# Side-chain replacements in a nanobody against a cold shock domain protein

The starting design was a nanobody modelled against the β-strands and adjoining loops of a cold shock domain-containing protein from Chloroflexota. All structures and binding outcomes described here were computed rather than measured.

Target sequence: MHEYRDRTSECQRCGIPFIWTAGEQRAAGGIEPTRRLCPACAQLLPAVSRERGLVKWYNLRRGYGFISRSTGEDLFFHRDALPADAGAIEPNLLLEYGIEHTAKGPQANQIRVLT

Starting nanobody: QVQLQESGGGLVQAGGSLRLSCAVSGSSYFILGTGWYRQAPGKQREFVASIKFDGSINYRDSVKGRFTISRDNAKNTVYLQMNSLKPEDTAVYYCNAEFVSSSDPDSTYDYWGQGTQVTVSS

This is the structural model for those sequences.
Amino acid sequence: MHEYRDRTSECQRCGIPFIWTAGEQRAAGGIEPTRRLCPACAQLLPAVSRERGLVKWYNLRRGYGFISRSTGEDLFFHRDALPADAGAIEPNLLLEYGIEHTAKGPQANQIRVLT
Amino acid sequence: QVQLQESGGGLVQAGGSLRLSCAVSGSSYFILGTGWYRQAPGKQREFVASIKFDGSINYRDSVKGRFTISRDNAKNTVYLQMNSLKPEDTAVYYCNAEFVSSSDPDSTYDYWGQGTQVTVSS
């Protein structure tokens, strides 16, 4: 019925073994994360803040646009941050994303299209 | 709005070096490229170096091998390292940023710093 079992992993930050539970595996679809951290080290990292916002506009020719945010200034995104299967990017499309701060300005990264 | 602040100019003897800095700040925008231009008295402003969003770098031919443009994202700063300076490099150096505003999907804009004087004595 279910194929997942608790697994022992090593934390890639501190080296201490920890359990990657069957429930966590199931939620991830069995796909191993690229970085495995024990619960303690995961709590010590800066919180990875993801937001949701709506596409304000997207310029198809130039390959970039902005997201309207309820929590701050409009946020730039480039097509390279879009998932390969994103489809048409239209105003008011709901996105989930992280924010990267650079000398060029803040920009969305790791964008996921919702709905 | 984008704001640019240049620093690092001064007087230097021929063969010397200077490092210019351009601190970039602002909100609701994205910088497509940052560059340096210079203007000597009685001459038109001329391109010196640029670094684009995609990391591509361009130089005026007369400064290739002597000047290096770089970017420090942690400090939001673009630098121009100028080595082997010549009297003909004497000019006011301007930082320029090309940006896109969230309010105008069809246009890009340029912002200019106030300039920093570089004087190279023979």

Numbering runs sequentially along each chain, without an antibody scheme. In CDR3, V100 lay against the target's aromatic W57, Y64, F66 and F76, while S102 hydrogen-bonded to target K56, W57 and D74. In CDR1, F30 rested on target F76, K104, G105 and Q107, and L32 on target Y64. F53 in CDR2 met target H78 and K104. Each design was made from the best so far, called the template.

## 1. S27A, S103I, P105L and D106Q

The calculation strongly disfavored S27A, S103I, P105L and D106Q together. In the template, P105 had rested on target W57, and the backbones of P105 and D106 had bonded to target N59 and R62, respectively. No reliable pose emerged to show what became of these contacts.

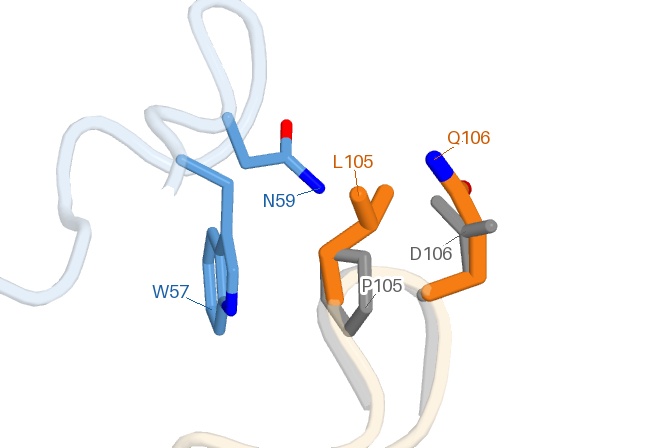
P105L and D106Q near target W57 and N59, with old side chains gray, new ones orange and target residues blue. Each close-up shows one of several predicted models, with close polar atoms joined by dashes; the text counts only contacts that most of the models share.

## 2. S28T, F30I and F53S

Predicted affinity fell with S28T, F30I and F53S. The nanobody could not be placed confidently, but it had given up two rings that lay against target K104 and its surroundings, so lost packing was a plausible cause.

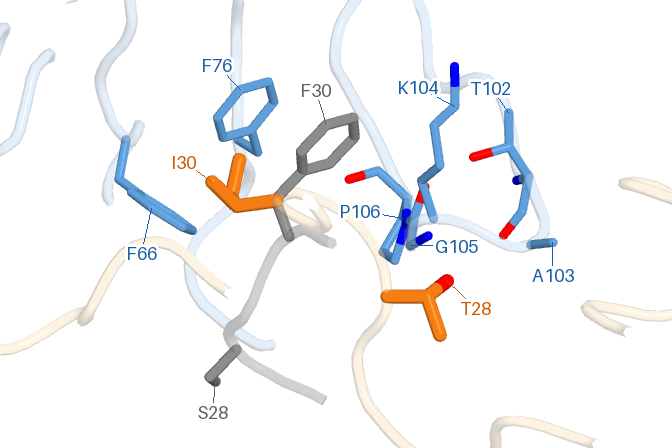
F30I and S28T laid onto the template's pose, with target F66, F76 and K104.

## 3. S101N, P105M and S107D

S101N, P105M and S107D left predicted affinity about the same. Methionine preserved proline's contact with target W57 and the backbone bond to target N59, suggesting that the proline ring was dispensable. The other two new residues only grazed the target, and the template was retained.

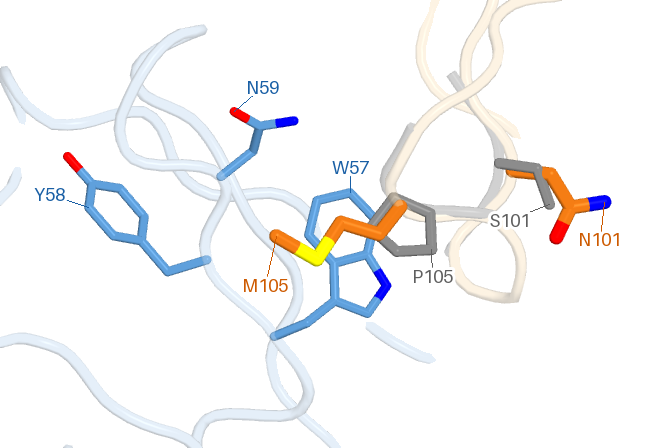
P105M and S101N with target W57, Y58 and N59.

## 4. S27Y, F30Y, F53E and S102F

S27Y, F30Y, F53E and S102F were expected to hurt binding badly, and yielded no dependable pose. Phenylalanine could not have kept serine's side-chain hydrogen bond to target D74, and glutamate put a charge where a ring had met target H78. Either might have contributed.

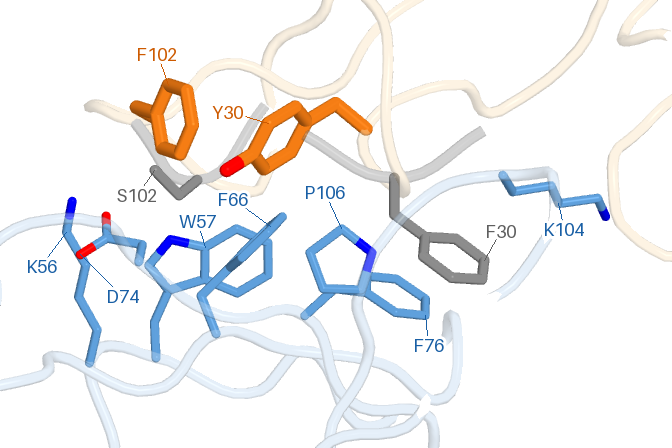
F30Y and S102F with target W57, D74, F76 and K104.

## 5. S28P, I31W, S101M and D106Y

The design carrying S28P, I31W, S101M and D106Y was disfavored by the calculation. Binder W31 kept isoleucine's backbone bond to target K104, and M101 remained peripheral. However, positions 28 and 106 lost their hydrogen bonds to target E73 and R62, which may explain the decline.

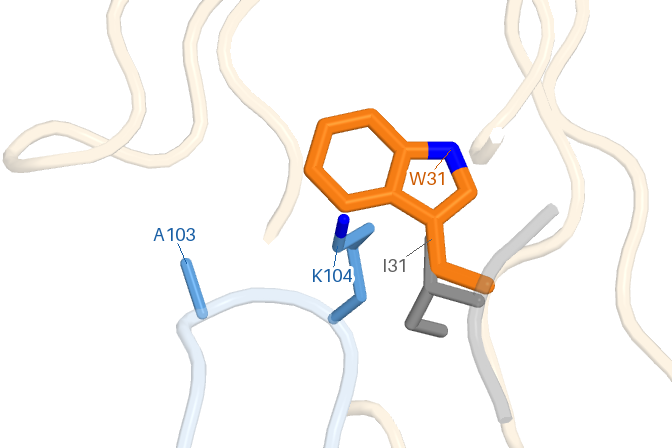
I31W beside target A103 and K104.

## 6. S28D, S102A, P105R and S107T

With S28D, S102A, P105R and S107T, predicted affinity hardly moved, and the template stood. Alanine lost the hydrogen bond to target D74 but kept both backbone bonds. Arginine still lay on target W57 and added a bond to the backbone of target Y58, whereas binder D28 approached the like-charged target E73. Gains and losses may have cancelled.

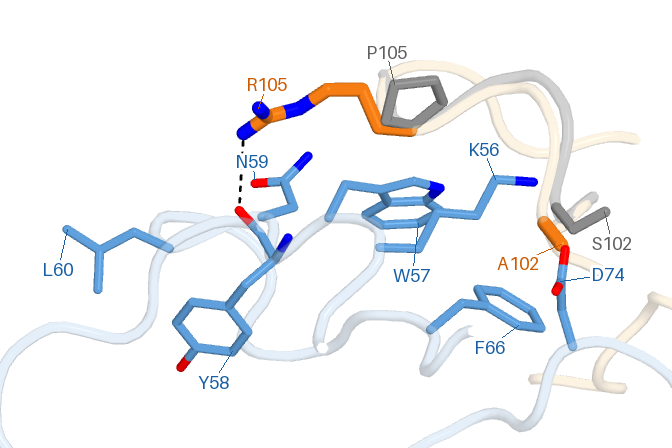
S102A and P105R near target W57, Y58 and D74, with the template laid onto the new pose.

## 7. S28Y, F30V, F53N and S102Y

Predicted affinity fell steeply after S28Y, F30V, F53N and S102Y. Without a trustworthy pose, the cause could only be inferred: two packing rings were gone, and tyrosine might have crowded the site beside target F66 and D74.

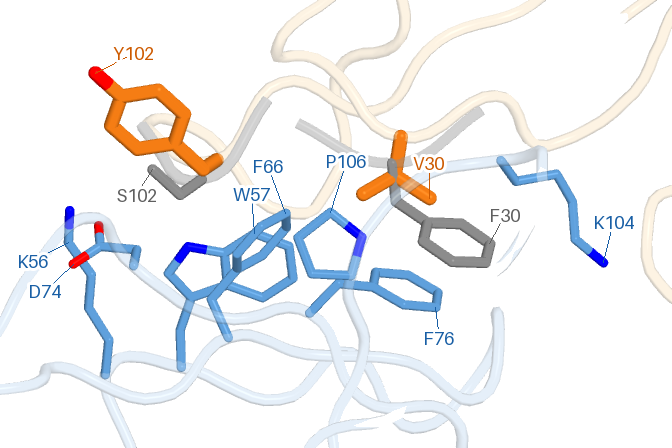
S102Y and F30V with target F66, D74, F76 and K104.

## 8. I31L, S101K and D110N

The calculation favored I31L, S101K and D110N, and this design became the template. Leucine kept the backbone bond and packing with target K104, while K101 and N110 made little or no contact. Binder L32 gained contact with target F76, although S102 lost its backbone bond to target K56. These changes did not clearly explain the gain.

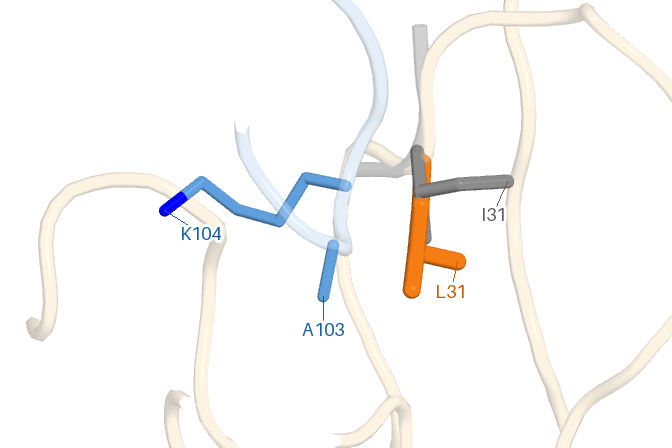
I31L beside target A103 and K104.

## 9. S28N, F30L and T108N

S28N, F30L and T108N were strongly disfavored, and the model found no convincing pose. Binder S28 and T108 had only brushed the target, so suspicion fell on F30L. Leucine is hydrophobic but lacks the flat ring that had lain against target F76 and G105.

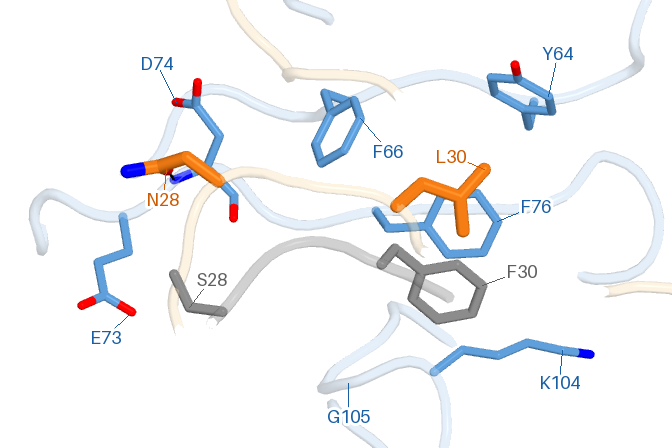
F30L and S28N with target E73, F76, K104 and G105.

## 10. Y29G, K52A, V100I and S107L

Predicted affinity rose with Y29G, K52A, V100I and S107L, and all four entered the template. Only position 100 made substantial contact, and isoleucine's extra carbon may have fitted the same four target aromatics more snugly. Elsewhere, binder S102 gained a hydrogen bond to target K56, and P105 lost its bond to target N59.

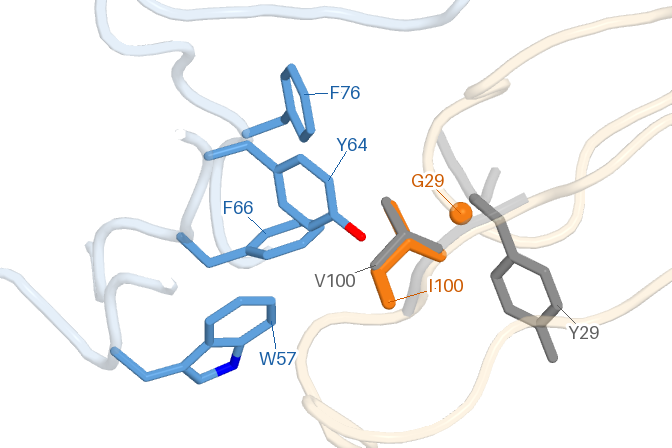
V100I and Y29G with target W57, Y64, F66 and F76.

## 11. F30H, L32I, F53E and S102F

Combining F30H, L32I, F53E and S102F was expected to hurt greatly. The pose shifted, binder positions 53 and 102 nearly disengaged, and L31 lost its backbone bond to target K104. New salt bridges from binder D54 and E98 to target R79 and R62 apparently could not compensate.

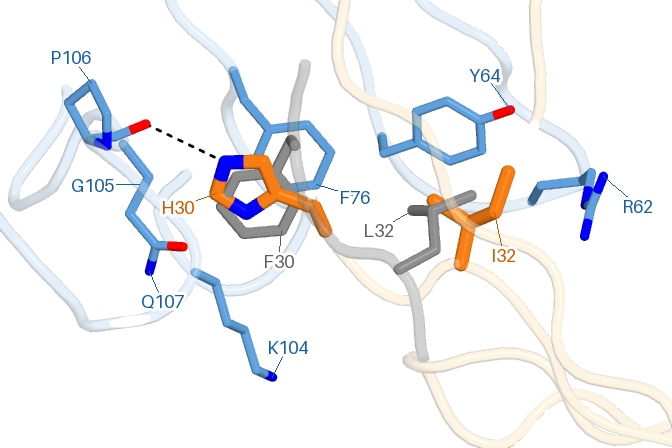
F30H and L32I with target R62, Y64, F76 and P106.

## 12. F30Y, L31I and P105D

F30Y, L31I and P105D sharply lowered predicted affinity. Tyrosine kept the ring's contacts and added a hydrogen bond to target Q107, while I31 restored the starting residue. Aspartate, however, scarcely reached target W57, and binder S102 lost its bonds to target K56 and W57. A short, charged side chain beside that tryptophan was the likeliest liability.

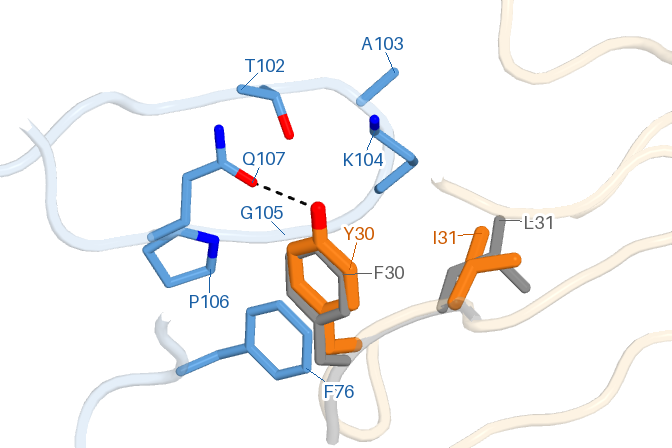
F30Y and L31I with target F76, K104 and Q107.

## 13. F53K, S102T and S103K

The calculation heavily disfavored F53K, S102T and S103K, and left the pose uncertain. In the template, F53 had spanned target Y64, F76, H78 and K104, a surface probably ill suited to lysine. Threonine's extra methyl might also have disturbed the hydrogen bonds at position 102.

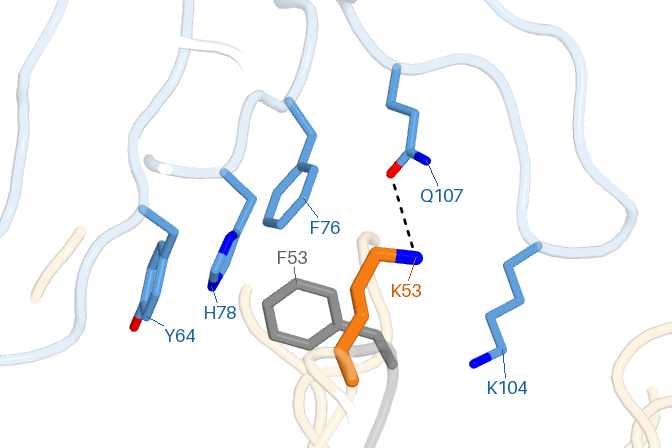
F53K among target Y64, F76, H78 and K104.

## 14. G29K, F30H and S102K

A large fall in predicted affinity followed G29K, F30H and S102K, again without a reliable pose. Histidine made the ring beside target F76 more polar, and lysine may have been too long for serine's site, despite the acidic target D74 nearby.

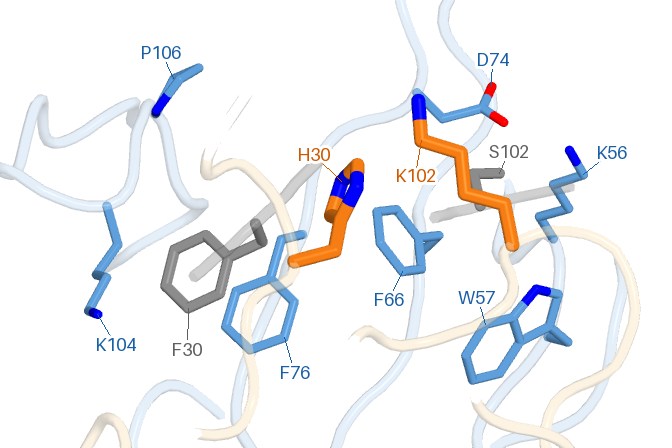
S102K and F30H with target K56, D74 and F76.

## 15. S28T, F53H and N110D

S28T, F53H and N110D were expected to hurt considerably. Binder positions 28 and 110 had no stable contact before or after, which pointed toward F53H. Histidine kept target H78 and formed a backbone bond to target K104, but no longer packed against target Y64, F76 or K104. Binder N76 and S102 also lost hydrogen bonds.

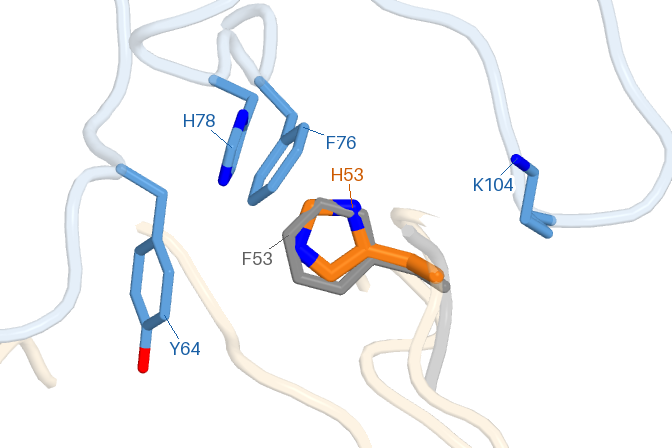
F53H with target Y64, F76, H78 and K104.

## 16. F30Y, L31Q and N58D

F30Y, L31Q and N58D were expected to help, and were carried into the template. Tyrosine's hydroxyl again bonded to target Q107, this time with binder P105 intact. Glutamine preserved the backbone bond to target K104, binder F53 exchanged packing on that lysine for a backbone bond, and D58 made no lasting contact. The hydroxyl plausibly contributed, though it was not tested alone.

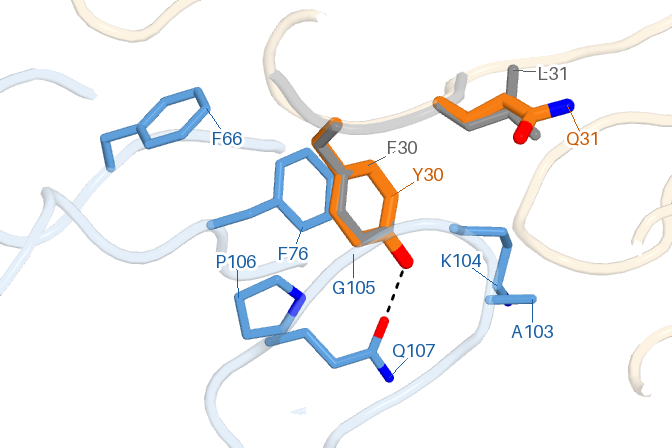
F30Y and L31Q with target F76, K104 and Q107.

## 17. L32W, S102T and S103H

Predicted affinity dropped far with L32W, S102T and S103H, and no pose was credible. Binder L32 had fitted against target Y64 and F76, and S102 against target F66 and D74. Added bulk at either site could have prevented close approach.

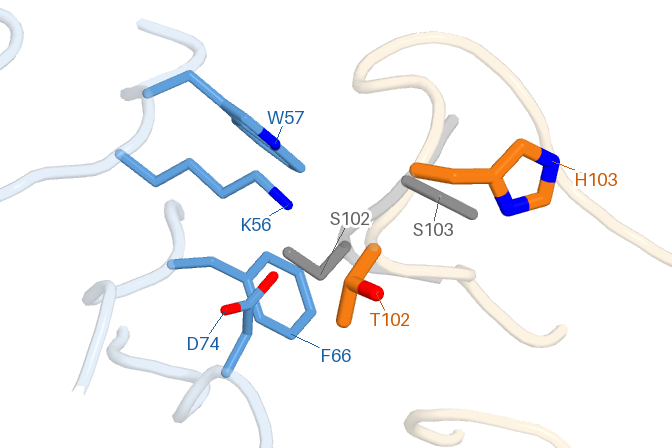
S102T and S103H with target K56, W57, F66 and D74.

## 18. Y30W, F53Q and D54L

Y30W, F53Q and D54L were strongly disfavored by the calculation. Of tyrosine's target partners, tryptophan kept only F76, while binder Q53 left target F76 and H78. Binder Q31 lost its backbone bond to target K104 and I100 its contact with target W57, suggesting that the disturbance spread across the interface.

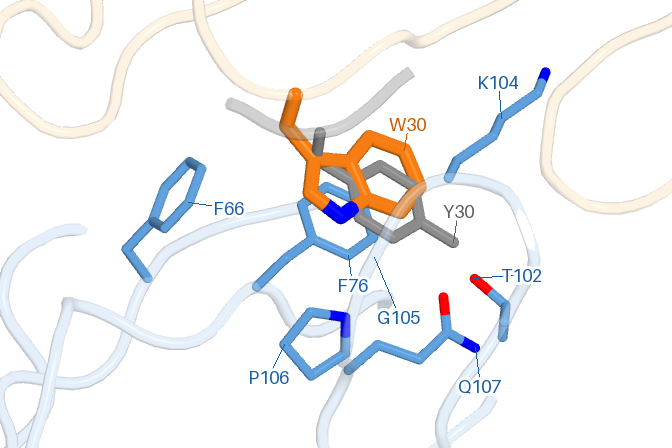
Y30W with target F76, K104, G105 and Q107.

## 19. Y30G, S103T and P105L

With Y30G, S103T and P105L, predicted affinity fell sharply. The two CDR3 positions kept their contacts, but glycine gave up nearly all of tyrosine's. The backbone bond to target K104 passed from binder Q31 to G29, suggesting that the ring had held CDR1 in register.

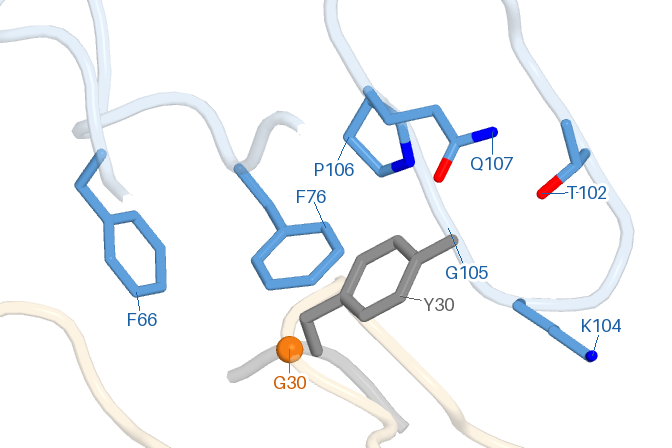
Y30G with target F66, F76, K104 and Q107.

## What the predictions favored

Design 16 was the best overall, with a confidently modelled interface and predicted binding far better than at the start. It carried Y29G, F30Y, I31Q, K52A, N58D, V100I, S101K, S107L and D110N.

Final nanobody: QVQLQESGGGLVQAGGSLRLSCAVSGSSGYQLGTGWYRQAPGKQREFVASIAFDGSIDYRDSVKGRFTISRDNAKNTVYLQMNSLKPEDTAVYYCNAEFIKSSDPDLTYNYWGQGTQVTVSS

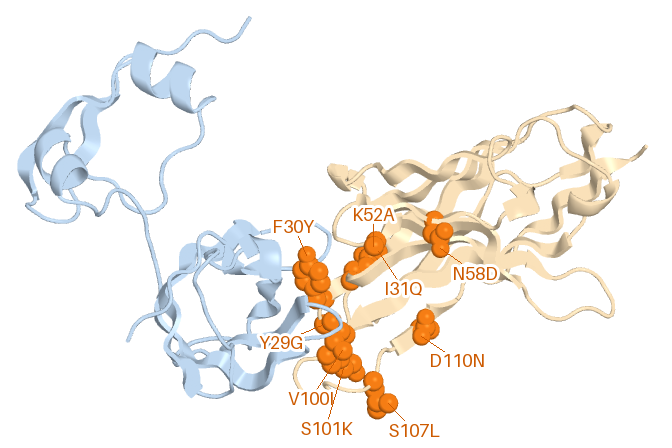
The final complex, with the target pale blue, the binder pale orange and side chains that differ from the start as orange spheres.

Because replacements always came in groups, individual preferences remained inferences. The predictions favored covering the target's aromatic face with aliphatic side chains at binder positions 32 and 100, phenylalanine at 53, and phenylalanine or tyrosine at 30, where a hydroxyl could reach target Q107. Position 102 suited a small residue, either serine or, apparently, alanine. Position 31 bonded to target K104 through its backbone and accepted varied side chains, while proline, methionine or arginine at 105 maintained contact with target W57.

The predictions argued against non-aromatic residues, histidine or tryptophan at binder position 30, polar residues at 53, anything larger than serine at 102, and probably tryptophan at 32 or aspartate at 105.